# Minibinder variants against protein-glutamine gamma-glutamyltransferase E

Target, protein-glutamine gamma-glutamyltransferase E from Anura: MSSSFPLSTATYISGAFKITGERVVGKDVTVTLAITNLTCNSKAINVNITAFSILYTNKEMHQLLNETRRLCLKGKEEKEVPLTIKYAQYEDLLTADNMIEVHAVCSSEETNEKLVVQTNIVLENPKFDIKLVDKAILNKPVTIQIIFTNPLNQDLTDIVVVAEGSGLIKDPITKQGGSVKAKGTITIPVTFTPYKEGERYVLADFTCNKFKNIKGHLQINVQAE

Starting binder: SESRRRILRELRVAYEDYRRKIAETIAKIRRIERRMEEVAQGGGDEDDRQEMRIMQVIREILLSELIMYIRRLQVVIDLMRQ

Predicted structure:
């Protein structure tokens, strides 16, 4: 989850963060700071932008970047300041909460009045799809496909999938998936024979060298013969 | 301004999307909870225990997703307030 709230206000400028686009582990995150000169006079604005990995309690763990920008805003002018938090900057530094905090400290050179703006960005772990290949029919073999697209610019290795399902799979099925190239897609088929009809649930776990225990699930309906 | 209007349109789209996702997730949670009640009234054999465990994990996943969507909707609402 992400939020943007000013931590302080200034009589001469206002600001807010906007977060658009995807927020997924493995991709760069773009955040835009919009700054408005509330006066009729031109202002020179210094902006110090910092980002941290944080816990959901807002405890700062690791600094990810620290940048300074300088803007000139005419009276009543709004400018947008794009900021990119690159994957390389947060790789291996996220907490289990996958949260990034971004601060901007904006000051006018003329008055030294400061505006502090903050936003929190929550990154999603990558997901995978589970697709049922054919109709699930009692006592007939059926295959599901576990489809994962590698979001990273590096190969993933040691891919292991575990599939479970009551009335579907008596003992968890473990499949070794090997590796998938950077940005590539891997499809891992799992075949089982349902032994109970009706509403059933598949639970799958995807693990590799970089991502542990990504969960996926699928509800299927097993038809009578 | 045109920039502000564009931002508000994007926020409105996000608002409706998160509302839809919240409703869908609640429906999935209620469906699985009802199924869990049915299984809990059964004989308690090994298949029932396995089914309950799997459904409990799925319910936890859905609850986590629900919380995430609610928090994101709150951010959108806060941003839409001028």
């Amino acid at each position: 989850m992400s939020s943007s709230f000013p931590l302080s206000t200034a009589t001469y400028i206002s600001g807010a963060f906007k977060i658009t686009g995807e927020r997924v582990v493995g991709k760069d995150v773009t955040v835009t700071l919009a700054i408005t000169n509330l006066t009729c006079n031109s202002k020179a604005i210094n902006v110090n932008i910092t980002a941290f990995s944080i816990l959901y309690t807002n405890k700062e763990m690791h600094q990810l970047l620290n940048e300074t920008r300088r803007l000139c805003l005419k009276g009543k002018e709004e400018k947008e300041v794009p900021l990119t938090i690159k994957y390389a900057q947060y790789e291996d530094l996220l907490t289990a909460d996958n949260m990034i905090e971004v601060h901007a400290v904006c000051s006018s050179e003329e008055t030294n009045e400061k505006l502090v703006v903050q936003t929190n960005i929550v990154l999603e772990n990558p997901k995978f799809d589970i697709k049922l290949v054919d109709k699930a029919i009692l006592n007939k073999p059926v295959t599901i496909q576990i489809i994962f697209t590698n979001p990273l610019n590096q190969d993933l290795t040691d891919i292991v999938v575990v599939a479970e399902g009551s009335g579907l799979i008596k003992d968890p099925i473990t499949k070794q998936g090997g590796s998938v190239k950077a940005k590539g897609t891997i499809t891992i088929p799992v075949t089982f024979t349902p032994y109970k009809e009706g509403e059933r649930y598949v639970l799958a776990d995807f693990t590799c060298n970089k991502f542990k225990n990504i969960k996926g699930h699928l509800q299927i309906n097993v038809q009578a013969e | 301004s045109e920039s502000r209007r564009r931002i508000l349109r994007e926020l409105r789209v996000a608002y409706e999307d998160y509302r839809r996702k919240i409703a869908e997730t609640i429906a999935k949670i209620r469906r699985i909870e009802r199924r869990m009640e049915e299984v809990a009234q059964g004989g308690g054999d090994e298949d029932d225990r396995q089914e309950m465990r799997i459904m409990q994990v799925i319910r936890e996943i859905l609850l986590s997703e629900l919380i995430m969507y609610i928090r994101r909707l709150q951010v959108v609402i806060d941003l839409m307030r001028q």

Every structure and binding effect described here is predicted by computation rather than measured in a laboratory.

1. On the binder's second helix, R53 forms a salt bridge with target E164, while I67 has no stable contact. Does R53L/I67Y reduce predicted affinity? No, it leaves it about as is, so the start remains the parent sequence, the best so far. The pose shifts and neither new residue engages the target, suggesting the bridge is dispensable.

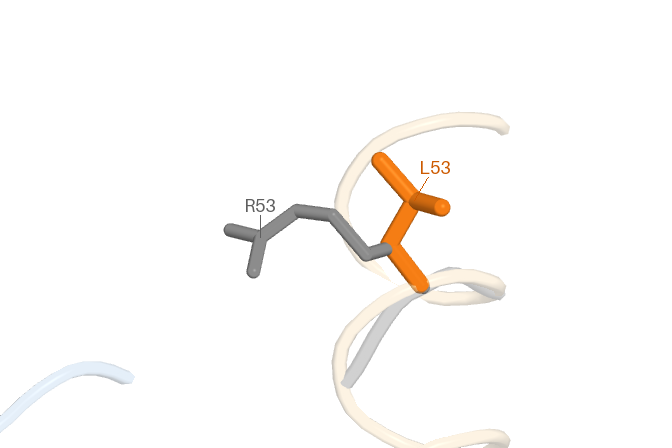
R53L is shown with the old side chain gray and the new one orange; target residues, blue in close-ups, are too distant to appear here. In every panel, a dashed line is a polar contact in that particular model; the text follows the consensus of the predictions, so the two can differ.

2. Binder Y18, on helix 1, lacks a steady partner, and I58, on helix 2, rests against target Y201 and H217. How does Y18Q/I58Y affect the computed favorability of binding? Hardly at all, and the parent sequence stays. Y58 adds target L203 in a shifted pose, where gains and losses may cancel.

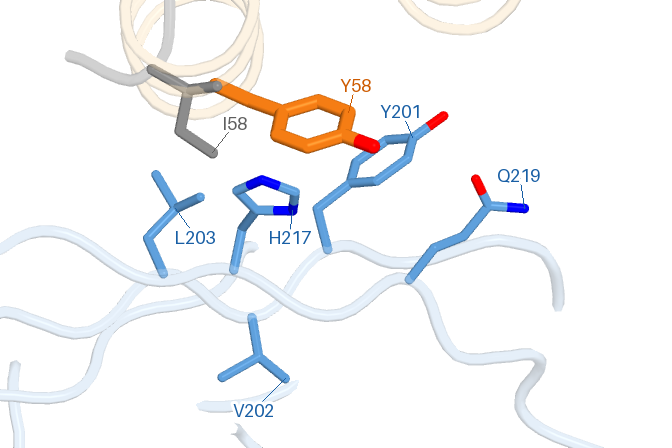
I58Y is shown with target Y201, L203 and H217.

3. Binder V39, on helix 1, makes no lasting contact, while I61, on helix 2, lies against target K215 and H217. Is predicted binding lower or higher after V39G/I61M? Essentially the same, so neither mutation is kept. M61 retains both partners and adds target G216, so another nonpolar side chain apparently fits.

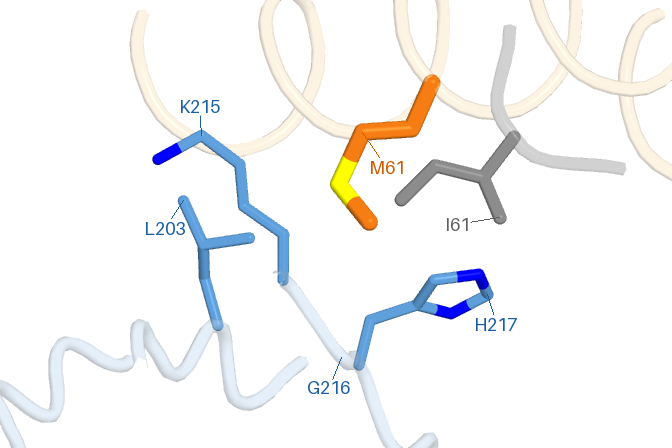
I61M is shown with target K215, G216 and H217.

4. Binder I32, on helix 1, leans on target Y201. Does I32Y do anything to modelled binding? Yes, it weakens it, and isoleucine stays. Y32 still meets Y201, so the contacts don't explain the loss; the larger ring may fit less comfortably.

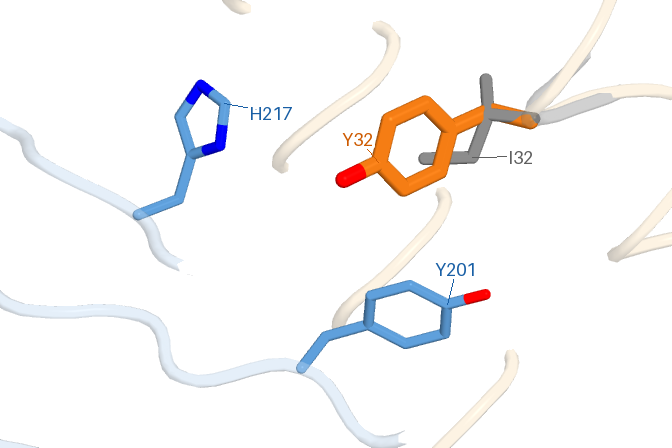
I32Y is shown with target Y201 and H217.

5. Binder I7, on helix 1, has no stable contact, and M55, on helix 2, touches target Y201. What is I7R/M55L likely to do to binding? It is predicted to enhance it, and this variant becomes the parent sequence. L55 still touches Y201, and R7 finds no steady partner. Leucine may fit the ring better, or arginine may suit an exposed site, but this round cannot separate them.

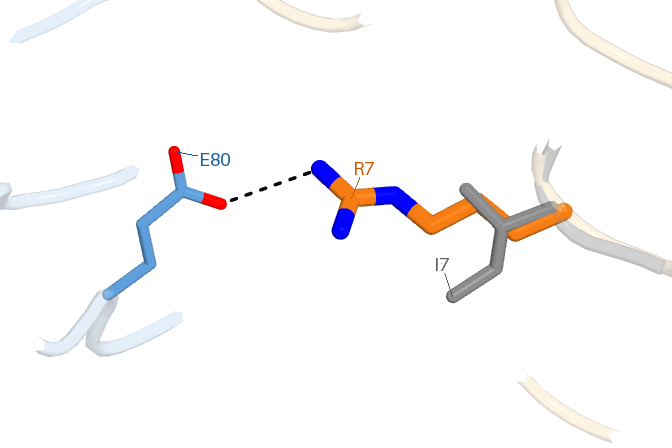
I7R is shown with target E80.

6. On helix 2, binder D47 hydrogen-bonds to target Y195 and pairs with K196, while binder L62 contacts target H217. Does D47E/L62V reduce predicted affinity? Yes, it does, and both mutations are dropped. E47 preserves the polar contacts, but V62 only grazes H217. Either looser packing or the longer acidic side chain could be responsible.

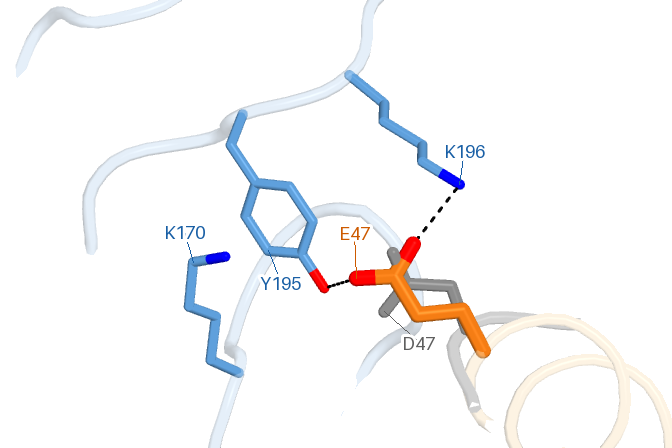
D47E is shown with target K170, Y195 and K196.

7. Binder L79, near the end of helix 2, has no steady partner. How does L79Q affect the computed favorability of binding? It goes up, and Q79 joins the parent sequence. Its amide hydrogen-bonds to target T119 and the Q118 backbone, which leucine's side chain cannot do, plausibly anchoring this end. The pose also shifts: binder S3, R7 and Y18 reach target E78, A16 and R23 respectively, while binder L62 leaves target H217.

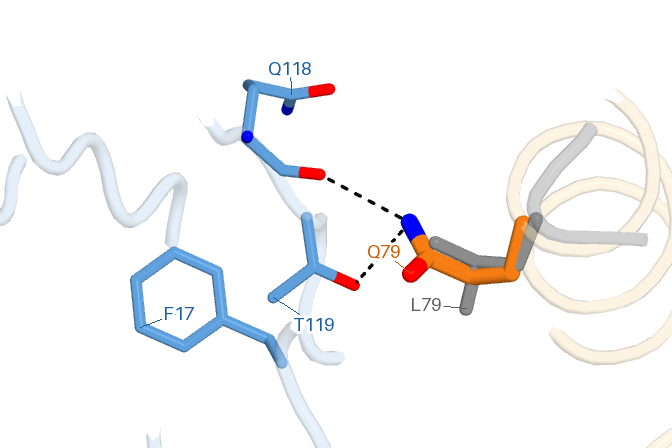
L79Q is shown with target F17, Q118 and T119.

8. On helix 1, binder A14 makes no regular contact, while R31 forms a salt bridge with target E199 and a hydrogen bond with Q219. Is predicted binding lower or higher after A14E/R31K? Neither, and the parent sequence stands. E14 merely brushes target R23, and K31 keeps both of arginine's interactions, which probably explains the tolerance.

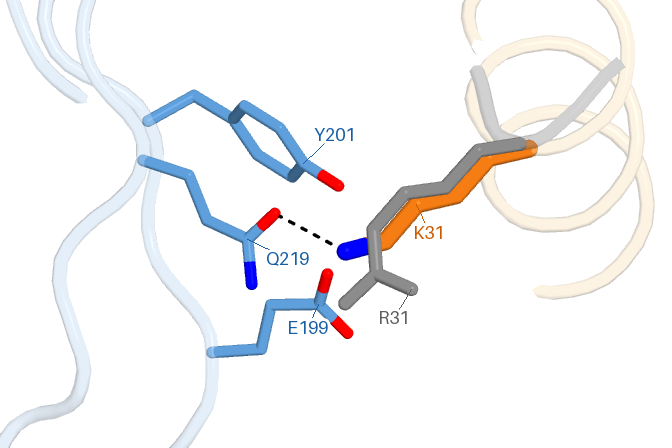
R31K is shown with target E199, Y201 and Q219.

9. Does R31K alone, at that same contact with target E199 and Q219, do anything to modelled binding? Not really, and it is not kept. Both interactions survive, suggesting that either positive side chain serves.

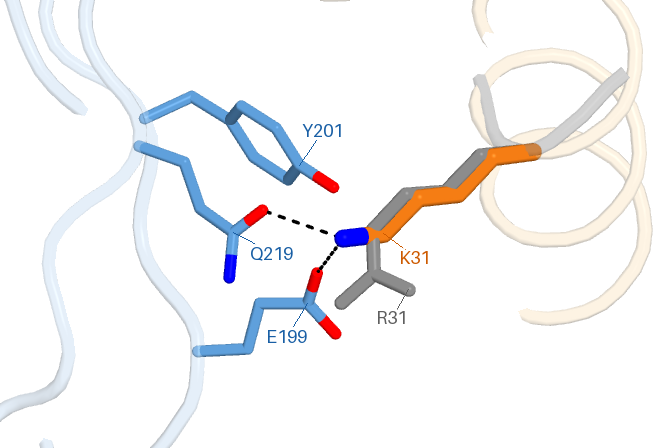
R31K appears beside target E199, Y201 and Q219.

10. Binder I70, on helix 2, lacks a stable contact, unlike R31 with its two partners. What is R31K/I70L likely to do to binding? Next to nothing is predicted, so the parent sequence holds. L70 stays unengaged, and K31 keeps target Q219 but loses E199, hinting that this bridge contributes little.

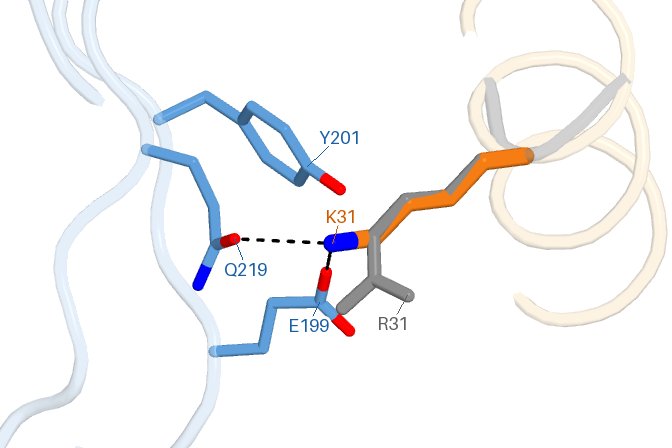
R31K is drawn with target E199, Y201 and Q219.

11. Binder I61 sits against target K215 and H217. Does I61K reduce predicted affinity? Yes, sharply, and it is discarded. K61 touches only K215, and although binder L62 regains H217, the three helix 1 contacts from round 7 disappear. Since methionine was tolerated, the likely problem is placing a positive charge in a packed site beside the target's lysine.

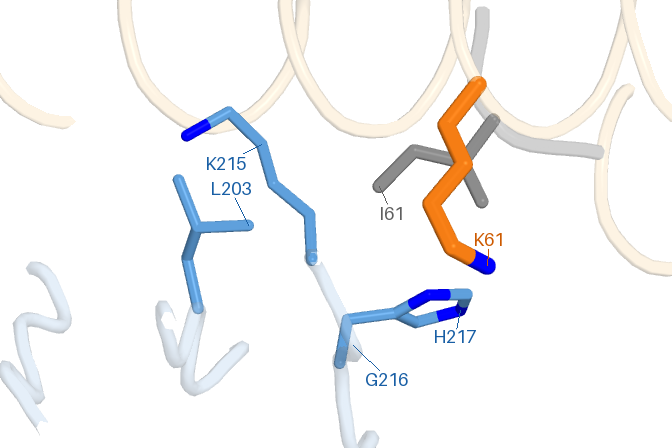
I61K is shown with target L203, K215 and H217.

12. On helix 1, binder S3 hydrogen-bonds to target E78, and binder R35 lies near the similarly charged target R200. Is predicted binding lower or higher after S3Y/R35H? Essentially the same, and neither is retained. Y3 rests on target A34 and E78, and H35 on target E199 and Y201. New packing and reduced repulsion may be offset by the hydrogen bonds lost at binder positions 3 and 31.

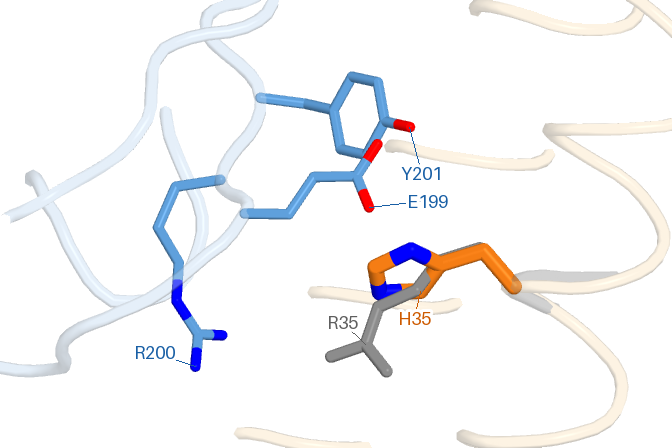
R35H is shown with target E199, R200 and Y201.

13. On helix 2, binder Q50 touches target S166, and binder I54 nestles against target E164, G165, S166 and L203. Does Q50W/I54E do anything to modelled binding? Yes, it weakens it, so the parent sequence stays. W50 keeps S166; E54 meets target G165 and Y201 and hydrogen-bonds to the S166 backbone, but leaves E164 and L203. Binder D47 and R53 also lose their bonds to target Y195 and E164. An acid near E164 may be unfavorable, though the bulky tryptophan could contribute.

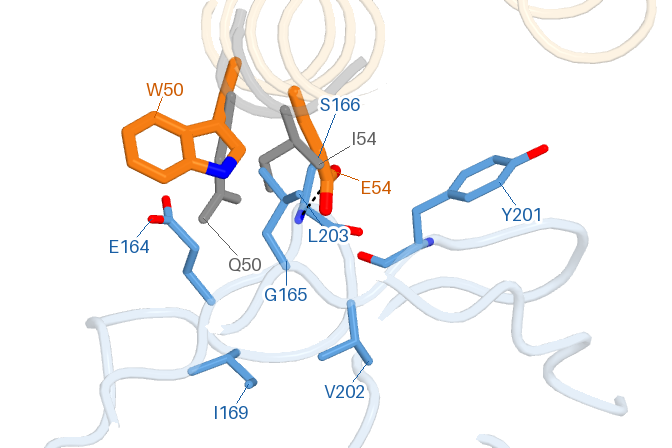
Q50W/I54E is shown with target E164, G165, S166, Y201 and L203.

14. Binder A14 has no steady partner. What is A14E alone likely to do to binding? No real change is predicted, and alanine stays. E14 makes no lasting contact either, so the position probably lies outside the working interface.

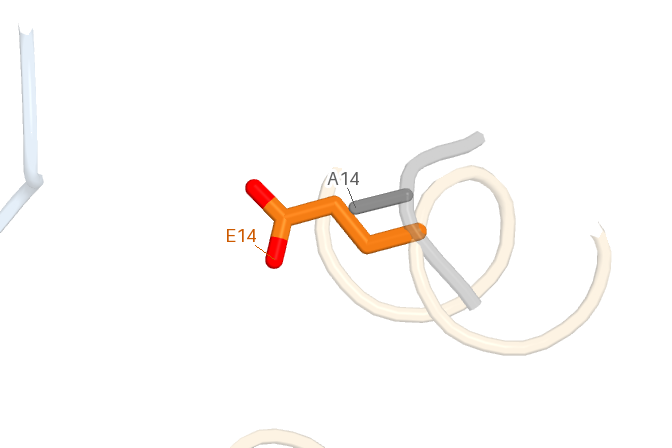
A14E is shown with no target residue near enough to draw.

15. On helix 2, binder R53 pairs with target E164, while binder R71 forms a salt bridge with target D97 and lies against target Y56 and V122. Does R53N/R71I reduce predicted affinity? Yes, greatly, and both mutations are rejected. N53 loses contact, and I71 touches target M99 and V122 but gives up D97 and Y56. Round 1 tolerated losing the E164 bridge, which suggests R71I is the costlier change, although no variant isolates it.

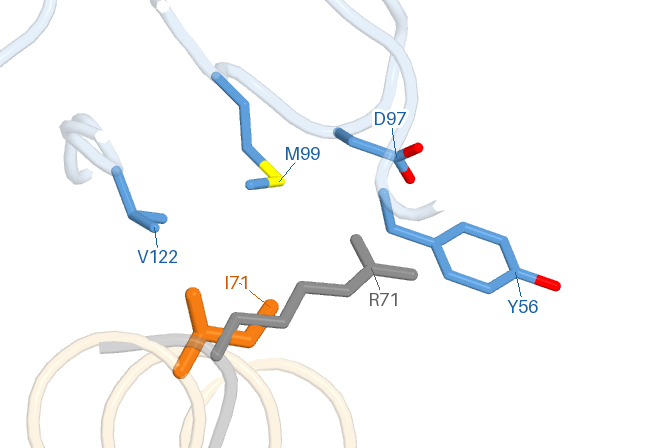
R71I is shown with target Y56, D97, M99 and V122.

The best variant overall carries I7R/M55L/L79Q and is predicted to bind far better than the start, with a confidently modelled interface: SESRRRRLRELRVAYEDYRRKIAETIAKIRRIERRMEEVAQGGGDEDDRQEMRILQVIREILLSELIMYIRRLQVVIDQMRQ

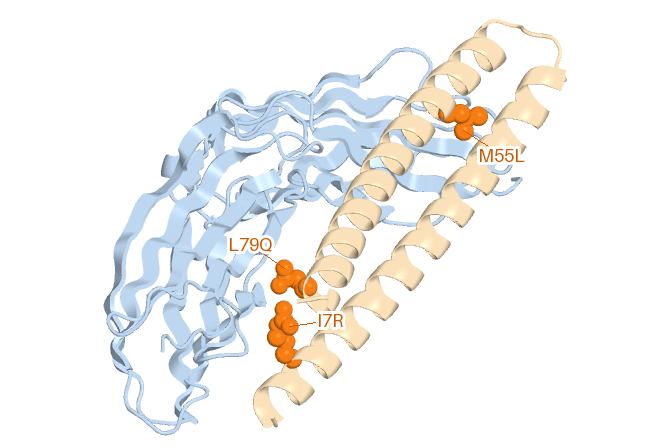
The final complex is shown with the target pale blue, the binder pale orange and the I7R/M55L/L79Q side chains as orange spheres.

What, then, does this target want? The predictions favor a nonpolar binder face, made of I32, I54, L55, V57, I58 and I61, over the target's strand residues Y201, L203, K215 and H217. Aliphatic side chains suit it, although tyrosine at 58 and methionine at 61 are tolerated.

Around that face, they favor matched polar groups: binder glutamine at 79 for target Q118 and T119, and probably arginine at 71 for target D97 and aspartate at 47 for target Y195 and K196. Binder position 31 accepts arginine or lysine, while R7 and L55 are supported only as a pair. The predictions argue against lysine at 61 and tyrosine at 32 and, less certainly because those mutations came in pairs, against an acid at 54, a shorter side chain at 62 or losing the charge at 71.